The target was the transcriptional coactivator p15 (PC4) C-terminal domain-containing protein from Haladaptatus: MQPLPKASDIPAGWEQSPIRGDEIELRHQNGDIAVKAVRATSADEWKLEMEDSIGNRYTTVRPVGQADTKTQAVSALVALAEAVSDLRNERDDMLPHDIVREVKRGQRVPV

The starting nanobody, numbered sequentially along its chain, was: QVQLVESGGGLVQPGRSLRLSCAASGYTFRIYLMAWYRQAPGKQRELVASITRYGVTIYADSVKGRFTISRDNGKNTVYLQMNSLKPEDTAVYYCNVNFGEYWGQGTQVTVSS

Backbone model:
């Protein structure tokens, strides 16, 4: 049985998708950005990915790191969602792919 | 470049406490994930605890109830309060930020009679 994040741990404007076996996903309510953890087939390792979409048709998935445990993966997904939300709230001129790229690089627009 | 400076390690007897600190400097961006890892001789580095910018924490099972992670976002500093220390906690403790991108040099914690 896999633990779920507490509702209070999920940033405002994000939802956890239904669990699909070896995948944990938080999706922004706009539907255009998701953060995912996917369990590696041969290890207890979780690959961290960010996804951005245009019109539900043009989906890009980017690796952003890895976590050793499911619990660490959840914490990392929350941190990624926090970063996306802050950047989106502070910069209204960025497309989803730009936001994902900046979060992946660990950079923030507000100086 | 981001620099991480760990402090607070030392030699202590079992059952005692230590408080580790790690200050990040040289940043031009917000740090969303800060973590402590440890590595004992002959073992793989393992996560001890992590904390997000807005306070979501996780702990390794071996330290739950004994260790507490916290952070001060204004100083980009992460702390690890280590209570009820055991010889098994002996390791070099490393600070880590930003999804594994930046690491400190480590601080030695030794728990021995």
């Amino acid at each position: 049985m896999q633990p779920l994040p507490k509702a209070s741990d999920i940033p405002a404007g994000w939802e956890q998708s239904p669990i699909r076996g070896d995948e944990i996903e938080l999706r922004h309510q706009n539907g255009d950005i998701a953060v995912k953890a996917v369990r590696a087939t041969s290890a207890d390792e979780w690959k961290l990915e960010m996804e951005d979409s245009i019109g539900n048709r043009y989906t890009t998935v980017r690796p952003v790191g890895q976590a050793d445990t499911k619990t660490q993966a959840v914490s990392a997904l929350v941190a990624l969602a926090e970063a996306v939300s802050d950047l989106r709230n502070e910069r209204d001129d960025m497309l989803p792919h730009d936001i994902v790229r900046e979060v992946k690089r660990g950079q923030r627009v507000p100086v | 470049q981001v620099q991480l400076v760990e402090s607070g390690g030392g030699l202590v007897q079992p059952g005692r406490s230590l408080r580790l600190s790690c200050a990040a400097s040289g940043y031009t961006f917000r740090i969303y994930l800060m973590a402590w890892y440890r590595q004992a001789p002959g073992k793989q580095r393992e996560l001890v605890a992590s904390i997000t910018r807005y306070g979501v924490t996780i702990y390794a099972d071996s330290v739950k109830g004994r260790f507490t992670i916290s952070r001060d976002n204004g100083k980009n500093t992460v702390y690890l309060q280590m209570n009820s220390l055991k010889p098994e906690d002996t390791a070099v403790y490393y600070c880590n930020v930003n999804f594994g991108e930046y690491w400190g040099q480590g601080t030695q914690v030794t728990v021995s009679s």

All structures and binding effects described here were predicted by computation, and none was measured.

The first variant was F29->L/Y32->V/L33->S/N98->W. In the binder's CDR1, F29 lay against target R108, L33 covered target A76 and A79, and Y32 spanned target A79, E82, A83 and D86, hydrogen-bonding to the aspartate. N98 in CDR3 bonded to the backbone of target G106. The result was a large predicted loss, with no reliable binding pose. Shrinking CDR1 side chains may have removed useful packing, or tryptophan may not have fitted, but the effects could not be separated.

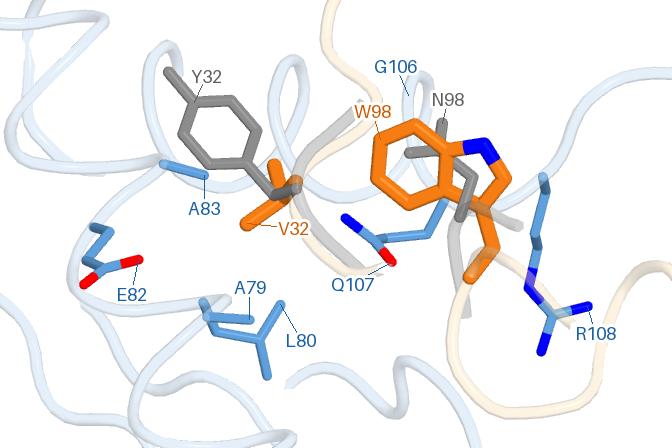
Y32->V and N98->W near target A79, E82, A83 and G106, with old side chains gray, new ones orange and target residues blue. Dashes in these pictures mark polar contacts in a single prediction; a bond that most other predictions lack is treated as absent in the text.

Y32->K alone replaced the ring that lay along the target's A79 to D86 helical stretch. It too gave a large predicted loss and no dependable pose. Lysine might seem suited to the acidic neighbors, but in this background it apparently could not replace the tyrosine's packing and hydrogen bond.

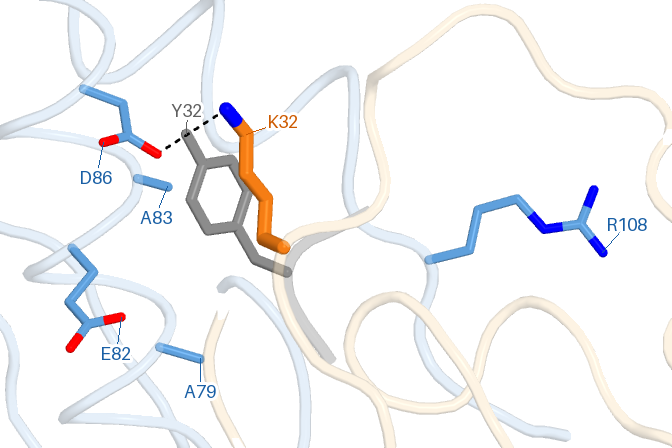
Y32->K beside target A79, E82, A83 and D86.

Y32->H/T52->N/I58->Y/N98->Q changed positions 32 and 98 along with CDR2. There, T52 touched target V78 and A79 and hydrogen-bonded to E82, while I58 rested on target T71 and S75. A large predicted loss followed. The complex could not be modelled with confidence, and no single substitution could be blamed.

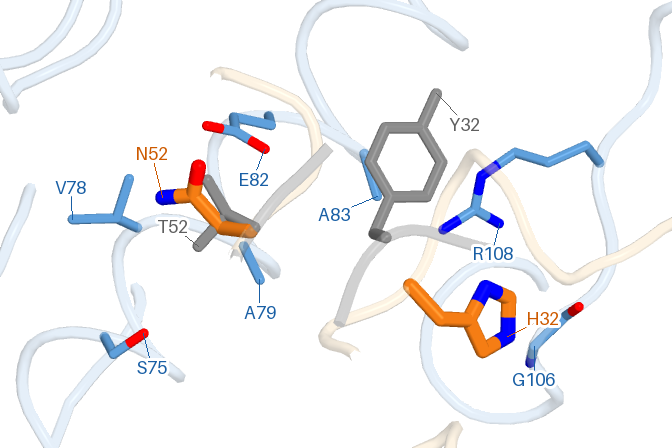
Y32->H and T52->N, laid onto the earlier design's pose, near target V78, A79, E82 and A83.

Y54->R, in CDR2, replaced a tyrosine that leaned on target E82 and D86 and hydrogen-bonded to D86. This produced a predicted gain and became the current lead. The arginine formed a salt bridge with D86, still lay against E82 and made a backbone hydrogen bond to it, while binder F29 picked up target R105. Charge pairing with this acidic patch probably helped in this background.

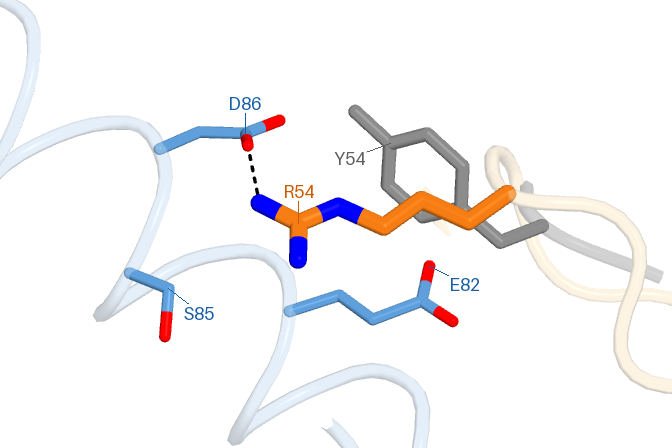
Y54->R with target E82, S85 and D86.

I58->F enlarged a side chain that, in the current lead, touched target V74 and S75. It brought another predicted gain and was carried forward with R54. The ring kept those neighbors and extended to target D9 and V78, suggesting that it filled space isoleucine had left open. Elsewhere, framework Y37 gained a hydrogen bond to target Q72 and binder F99 reached target L48, although F29 left R105.

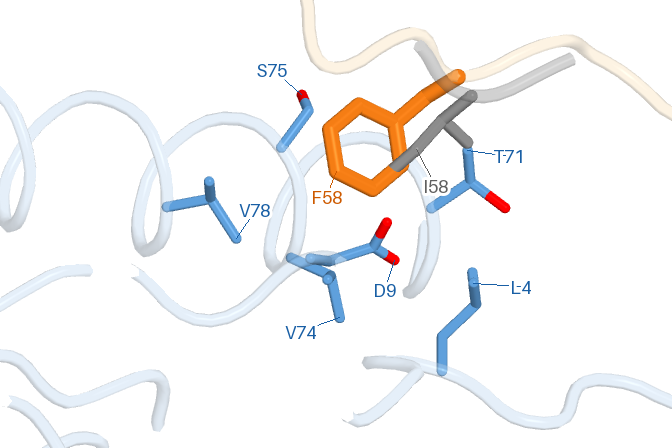
I58->F among target D9, T71, V74, S75 and V78.

L33->F put a ring in place of the CDR1 leucine sitting over target S75 and A79. The outcome was a predicted loss. Phenylalanine found no new partners, and binder F99 lost target L48 and Q107. Such small target residues let the helix approach closely, so the extra bulk may have disturbed the fit nearby.

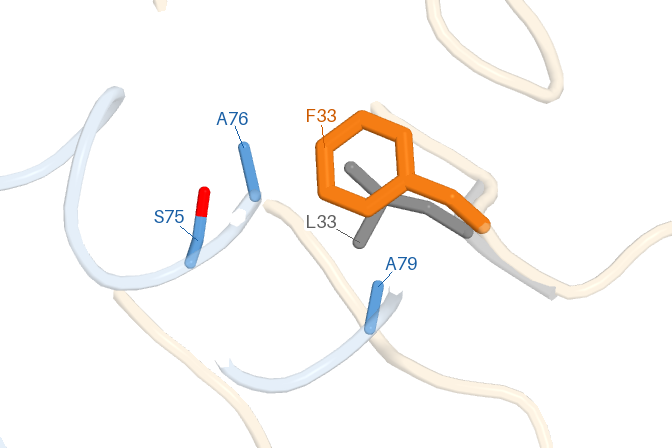
L33->F facing target S75, A76 and A79.

R30->N removed the CDR1 arginine that formed a salt bridge with target E90. Predicted binding was essentially unchanged, and the current lead stayed. Asparagine only grazed E90, so the bridge seemed to contribute little, as often happens when water competes for charged groups.

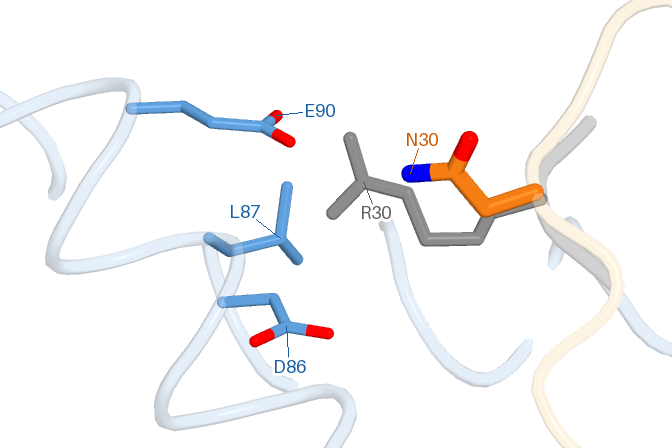
R30->N near target D86, L87 and E90.

Y32->L was made in the current lead, where the tyrosine now lay against target A79, L80 and A83 without its bond to D86. The prediction hardly moved, and the tyrosine was kept. Leucine retained only A83, suggesting that the ring's broader coverage was dispensable here.

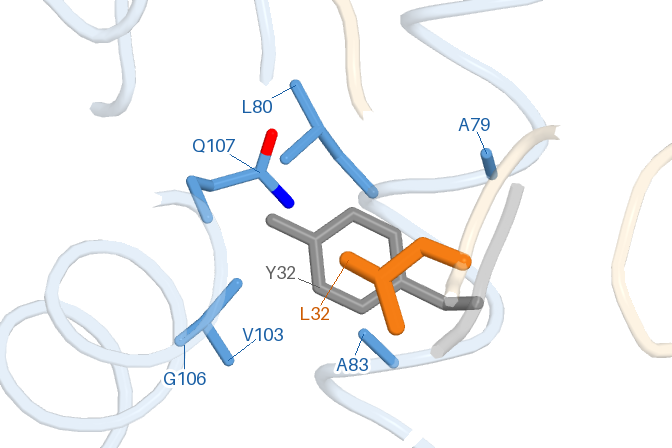
Y32->L near target A79, L80 and A83.

S50->G/R53->H/V56->T/F58->Y reworked CDR2. S50 had hydrogen-bonded to target S75, and R53 had a backbone hydrogen bond with target E82. V56 touched target D9 and V78, and F58 covered both of those along with V74 and S75. The variant suffered a large predicted loss and had no convincing pose. The missing serine bond or the new hydroxyls near V78 could have contributed, but none of these substitutions was tested alone.

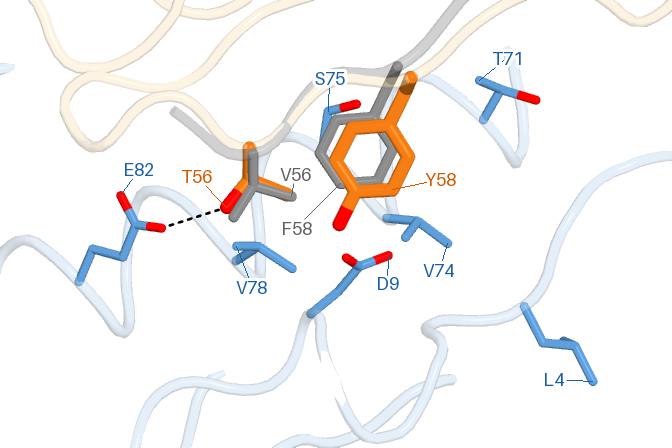
F58->Y and V56->T around target D9, V74, S75 and V78.

T28->M altered a CDR1 residue with no persistent target contact. It was predicted to be neutral and was not adopted. Methionine found no stable partner either, so its added hydrophobic surface presumably went unused.

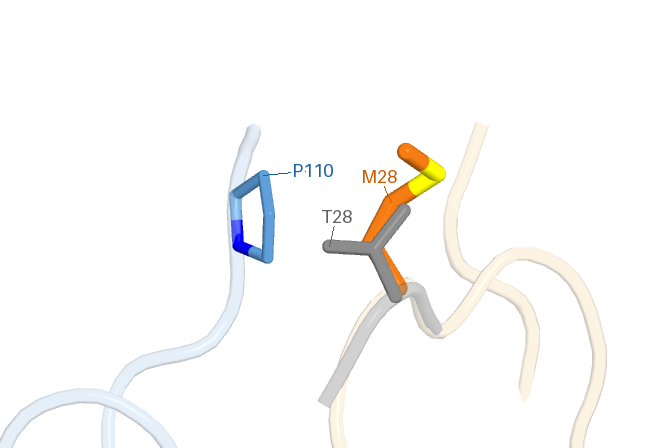
T28->M with target P110.

Y32->K was then repeated in the lead carrying R54 and F58, removing the ring from target A79, L80 and A83. This time there was no appreciable predicted change, and the current lead remained. Lysine made no lasting contact. Binder R53 gained a salt bridge to target D86, while binder V2 lost target P110 and N98 lost its bond to G106. The improved CDR2 may have held the complex well enough to tolerate a substitution that the starting design could not.

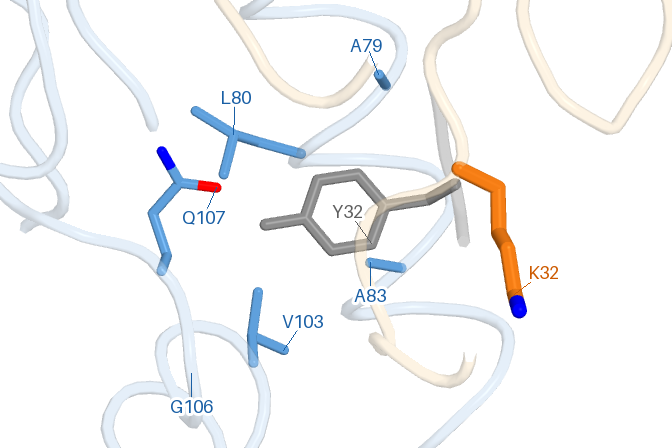
Y32->K near target A79, L80, A83 and Q107.

F99->G stripped away a CDR3 ring nestled among target L48, A76, L80 and Q107. Predicted binding stayed about level, and F99 was retained. Glycine had no consistent contact with the target, and the contacts did not explain why losing so much hydrophobic packing cost so little.

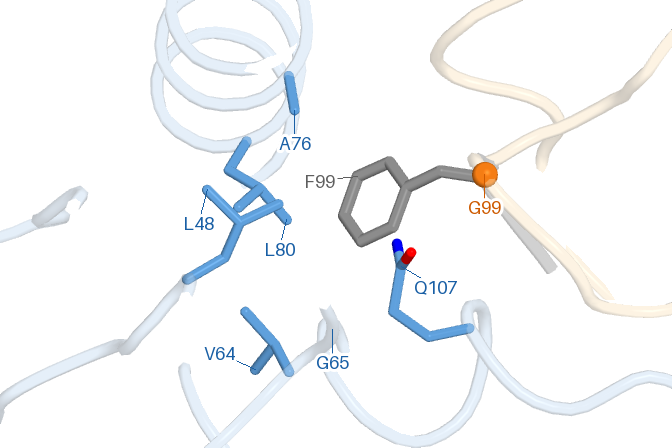
F99->G near target L48, V64, A76, L80 and Q107.

F58->S put a small polar residue in place of the ring covering target D9, V74, S75 and V78. This caused a large predicted loss. Serine merely brushed target T71 and S75, and binder N98 lost its bond to the G106 backbone. Together with the gain from isoleucine to phenylalanine, this suggested that the site needed a broad nonpolar side chain.

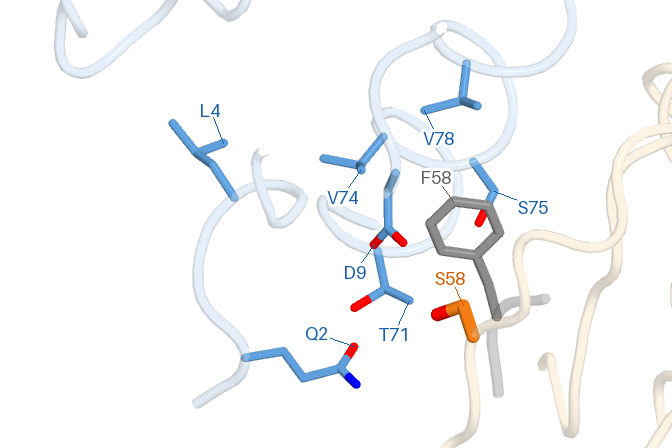
F58->S among target D9, T71, V74, S75 and V78.

E101->H exchanged a CDR3 glutamate that did not steadily touch the target. Neither a gain nor a loss was predicted, and the current lead stood. Histidine also stayed clear, which probably made the change of charge unimportant.

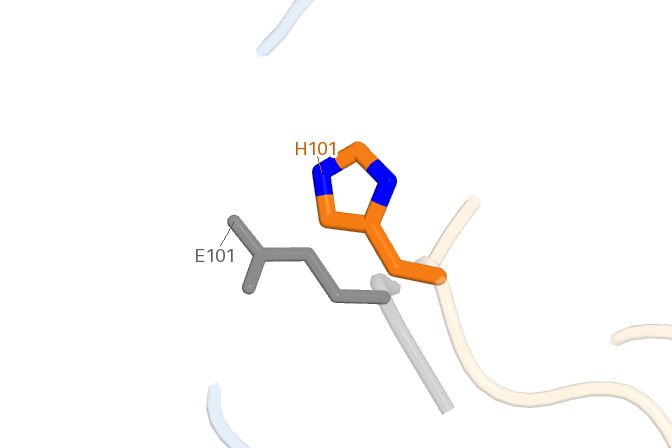
E101->H, with no target residue close enough to be drawn.

Y27->G/F29->Y/R54->Y/E101->G touched all three binding loops. Binder Y27 and E101 had no stable contacts, F29 lay against target G106 and P110, and R54 engaged target E82 and formed the salt bridge to D86. The combination delivered a predicted gain and became the current lead, keeping F58. Y29 settled against target R105 and G106, and the restored Y54 again lay on E82 and D86, hydrogen-bonding to D86 and, through the backbone, to E82. G27 remained uninvolved, while G101 skimmed target V109 and P110. Binder R30 gained a backbone hydrogen bond with target Q107, and V2 lost P110. The loops may have adjusted better to the target's C-terminal end, though no substitution could be credited alone. Since arginine had earlier beaten tyrosine at 54, the reversal need not have helped.

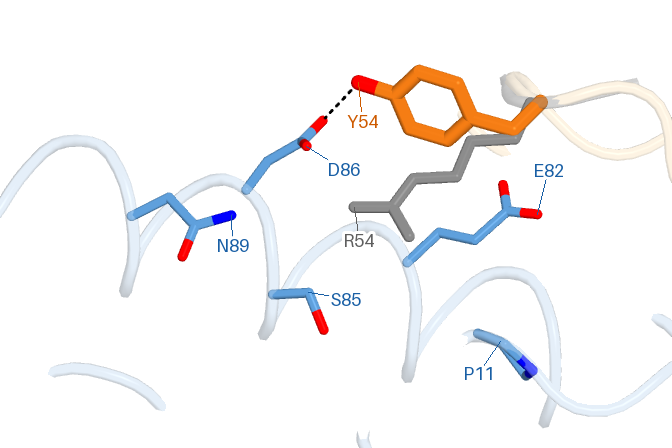
R54->Y with target E82, S85, D86 and N89.

Y59->F removed the hydroxyl from a CDR2 residue that only just reached target T71. It made no real difference to the prediction and was set aside. Phenylalanine kept the same glancing contact, consistent with a position at the interface's edge.

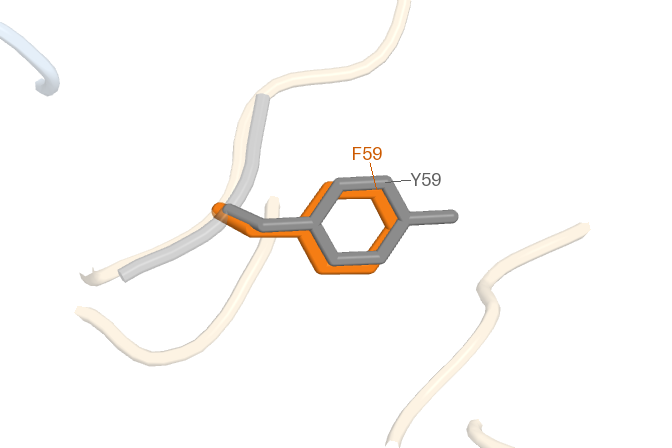
Y59->F, with no target residue near enough to show.

Y59->W tried a larger ring at that marginal contact with target T71. Again predicted binding held steady, and the tyrosine stayed. Tryptophan came no closer to engaging the target, and binder Y37 lost its hydrogen bond to target Q72 without evident cost.

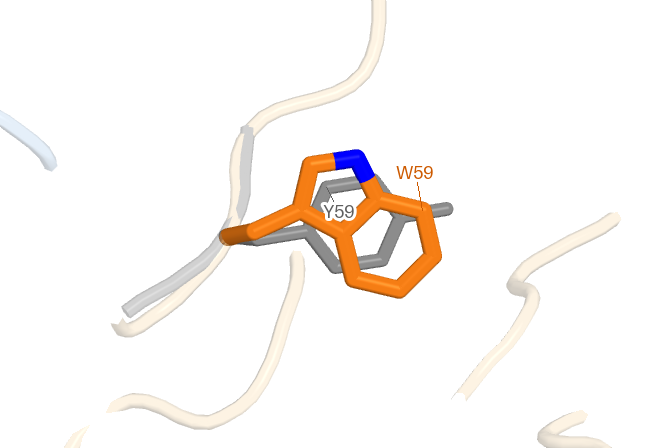
Y59->W, with no target residue within drawing range.

Y54->F deleted the hydroxyl that bonded to target D86 from the ring lying on E82 and D86. The predicted effect was negligible, leaving the current lead in place. Phenylalanine preserved the packing and the backbone bond to E82, so the hydroxyl appeared optional.

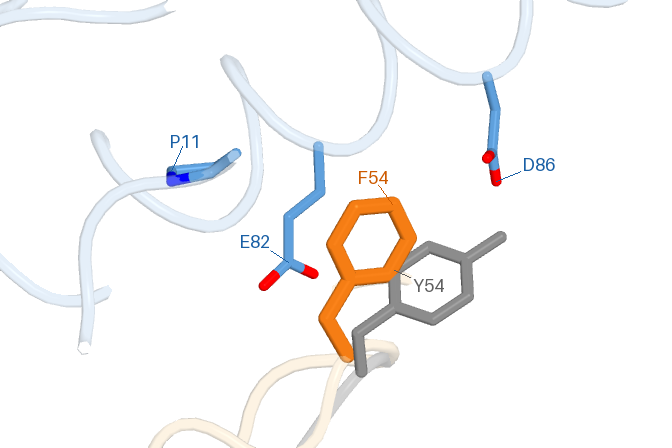
Y54->F with target P11, E82 and D86.

V56->R introduced a long, charged side chain where valine touched target D9 and V78. The variant was predicted to bind about as well as the current lead and was not taken up. Arginine kept those contacts, reached target P11, hydrogen-bonded to the backbone of S8 and D9, and formed a salt bridge with E82. Binder Y29 also bonded to target R105, while T52 lost its packing against E82. The cost of desolvating and ordering the arginine may have offset its new interactions.

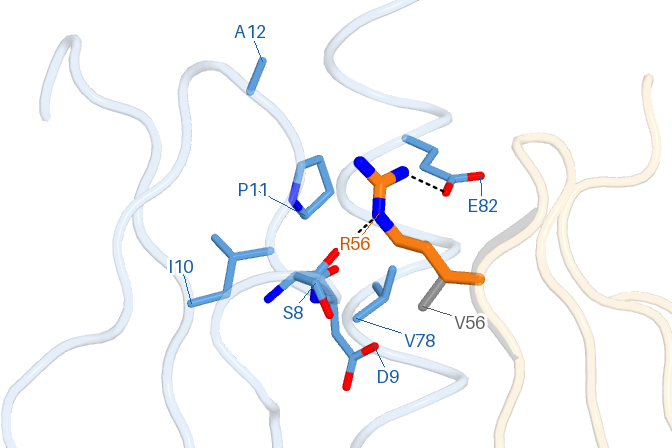
V56->R near target S8, D9, P11, V78 and E82.

The best design overall carried Y27->G/F29->Y/I58->F/E101->G, with position 54 back at its original tyrosine. It showed a large predicted gain over the start and a confidently modelled interface, and its sequence was: QVQLVESGGGLVQPGRSLRLSCAASGGTYRIYLMAWYRQAPGKQRELVASITRYGVTFYADSVKGRFTISRDNGKNTVYLQMNSLKPEDTAVYYCNVNFGGYWGQGTQVTVSS

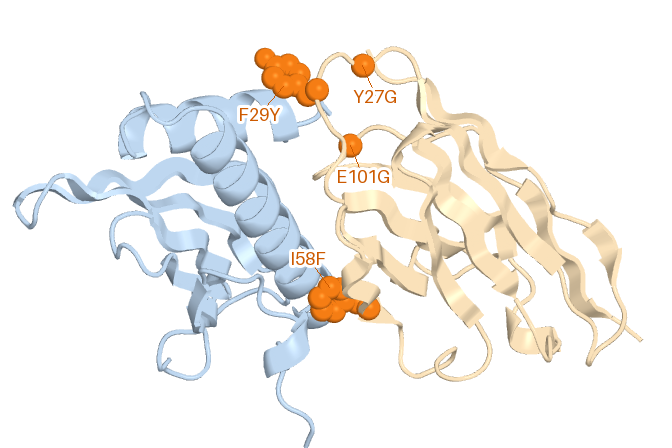
The final complex, with the target pale blue, the binder pale orange and the side chains that differ from the start as orange spheres.

The predictions favored a binder that fitted closely along the target's helical surface from T71 to E90, particularly through CDR2. The clearest preference was for phenylalanine at binder position 58, spread over target D9, V74, S75 and V78. Leucine suited position 33, opposite target S75 and A79, better than a ring did. Position 54, facing target E82 and D86, accepted arginine or an aromatic residue, with its backbone bonded to E82 in each case. Binder S50 and T52 supplied hydrogen bonds to target S75 and E82, though their individual worth was not established.

Y32 was the safer choice over target A79 and A83, since replacing it was tolerated only after CDR2 had changed. Binder Y29, R30 and N98 engaged target R105 to Q107 in the best design, and the glycines at 27 and 101 were favored only as part of a combination. The side chains of R30 and F99 proved dispensable when tested singly, and substitutions at 28, 56 and 59 alone brought no predicted benefit. The predictions argued against a small polar residue at 58, extra bulk at 33, and replacing several of the central contact residues at once.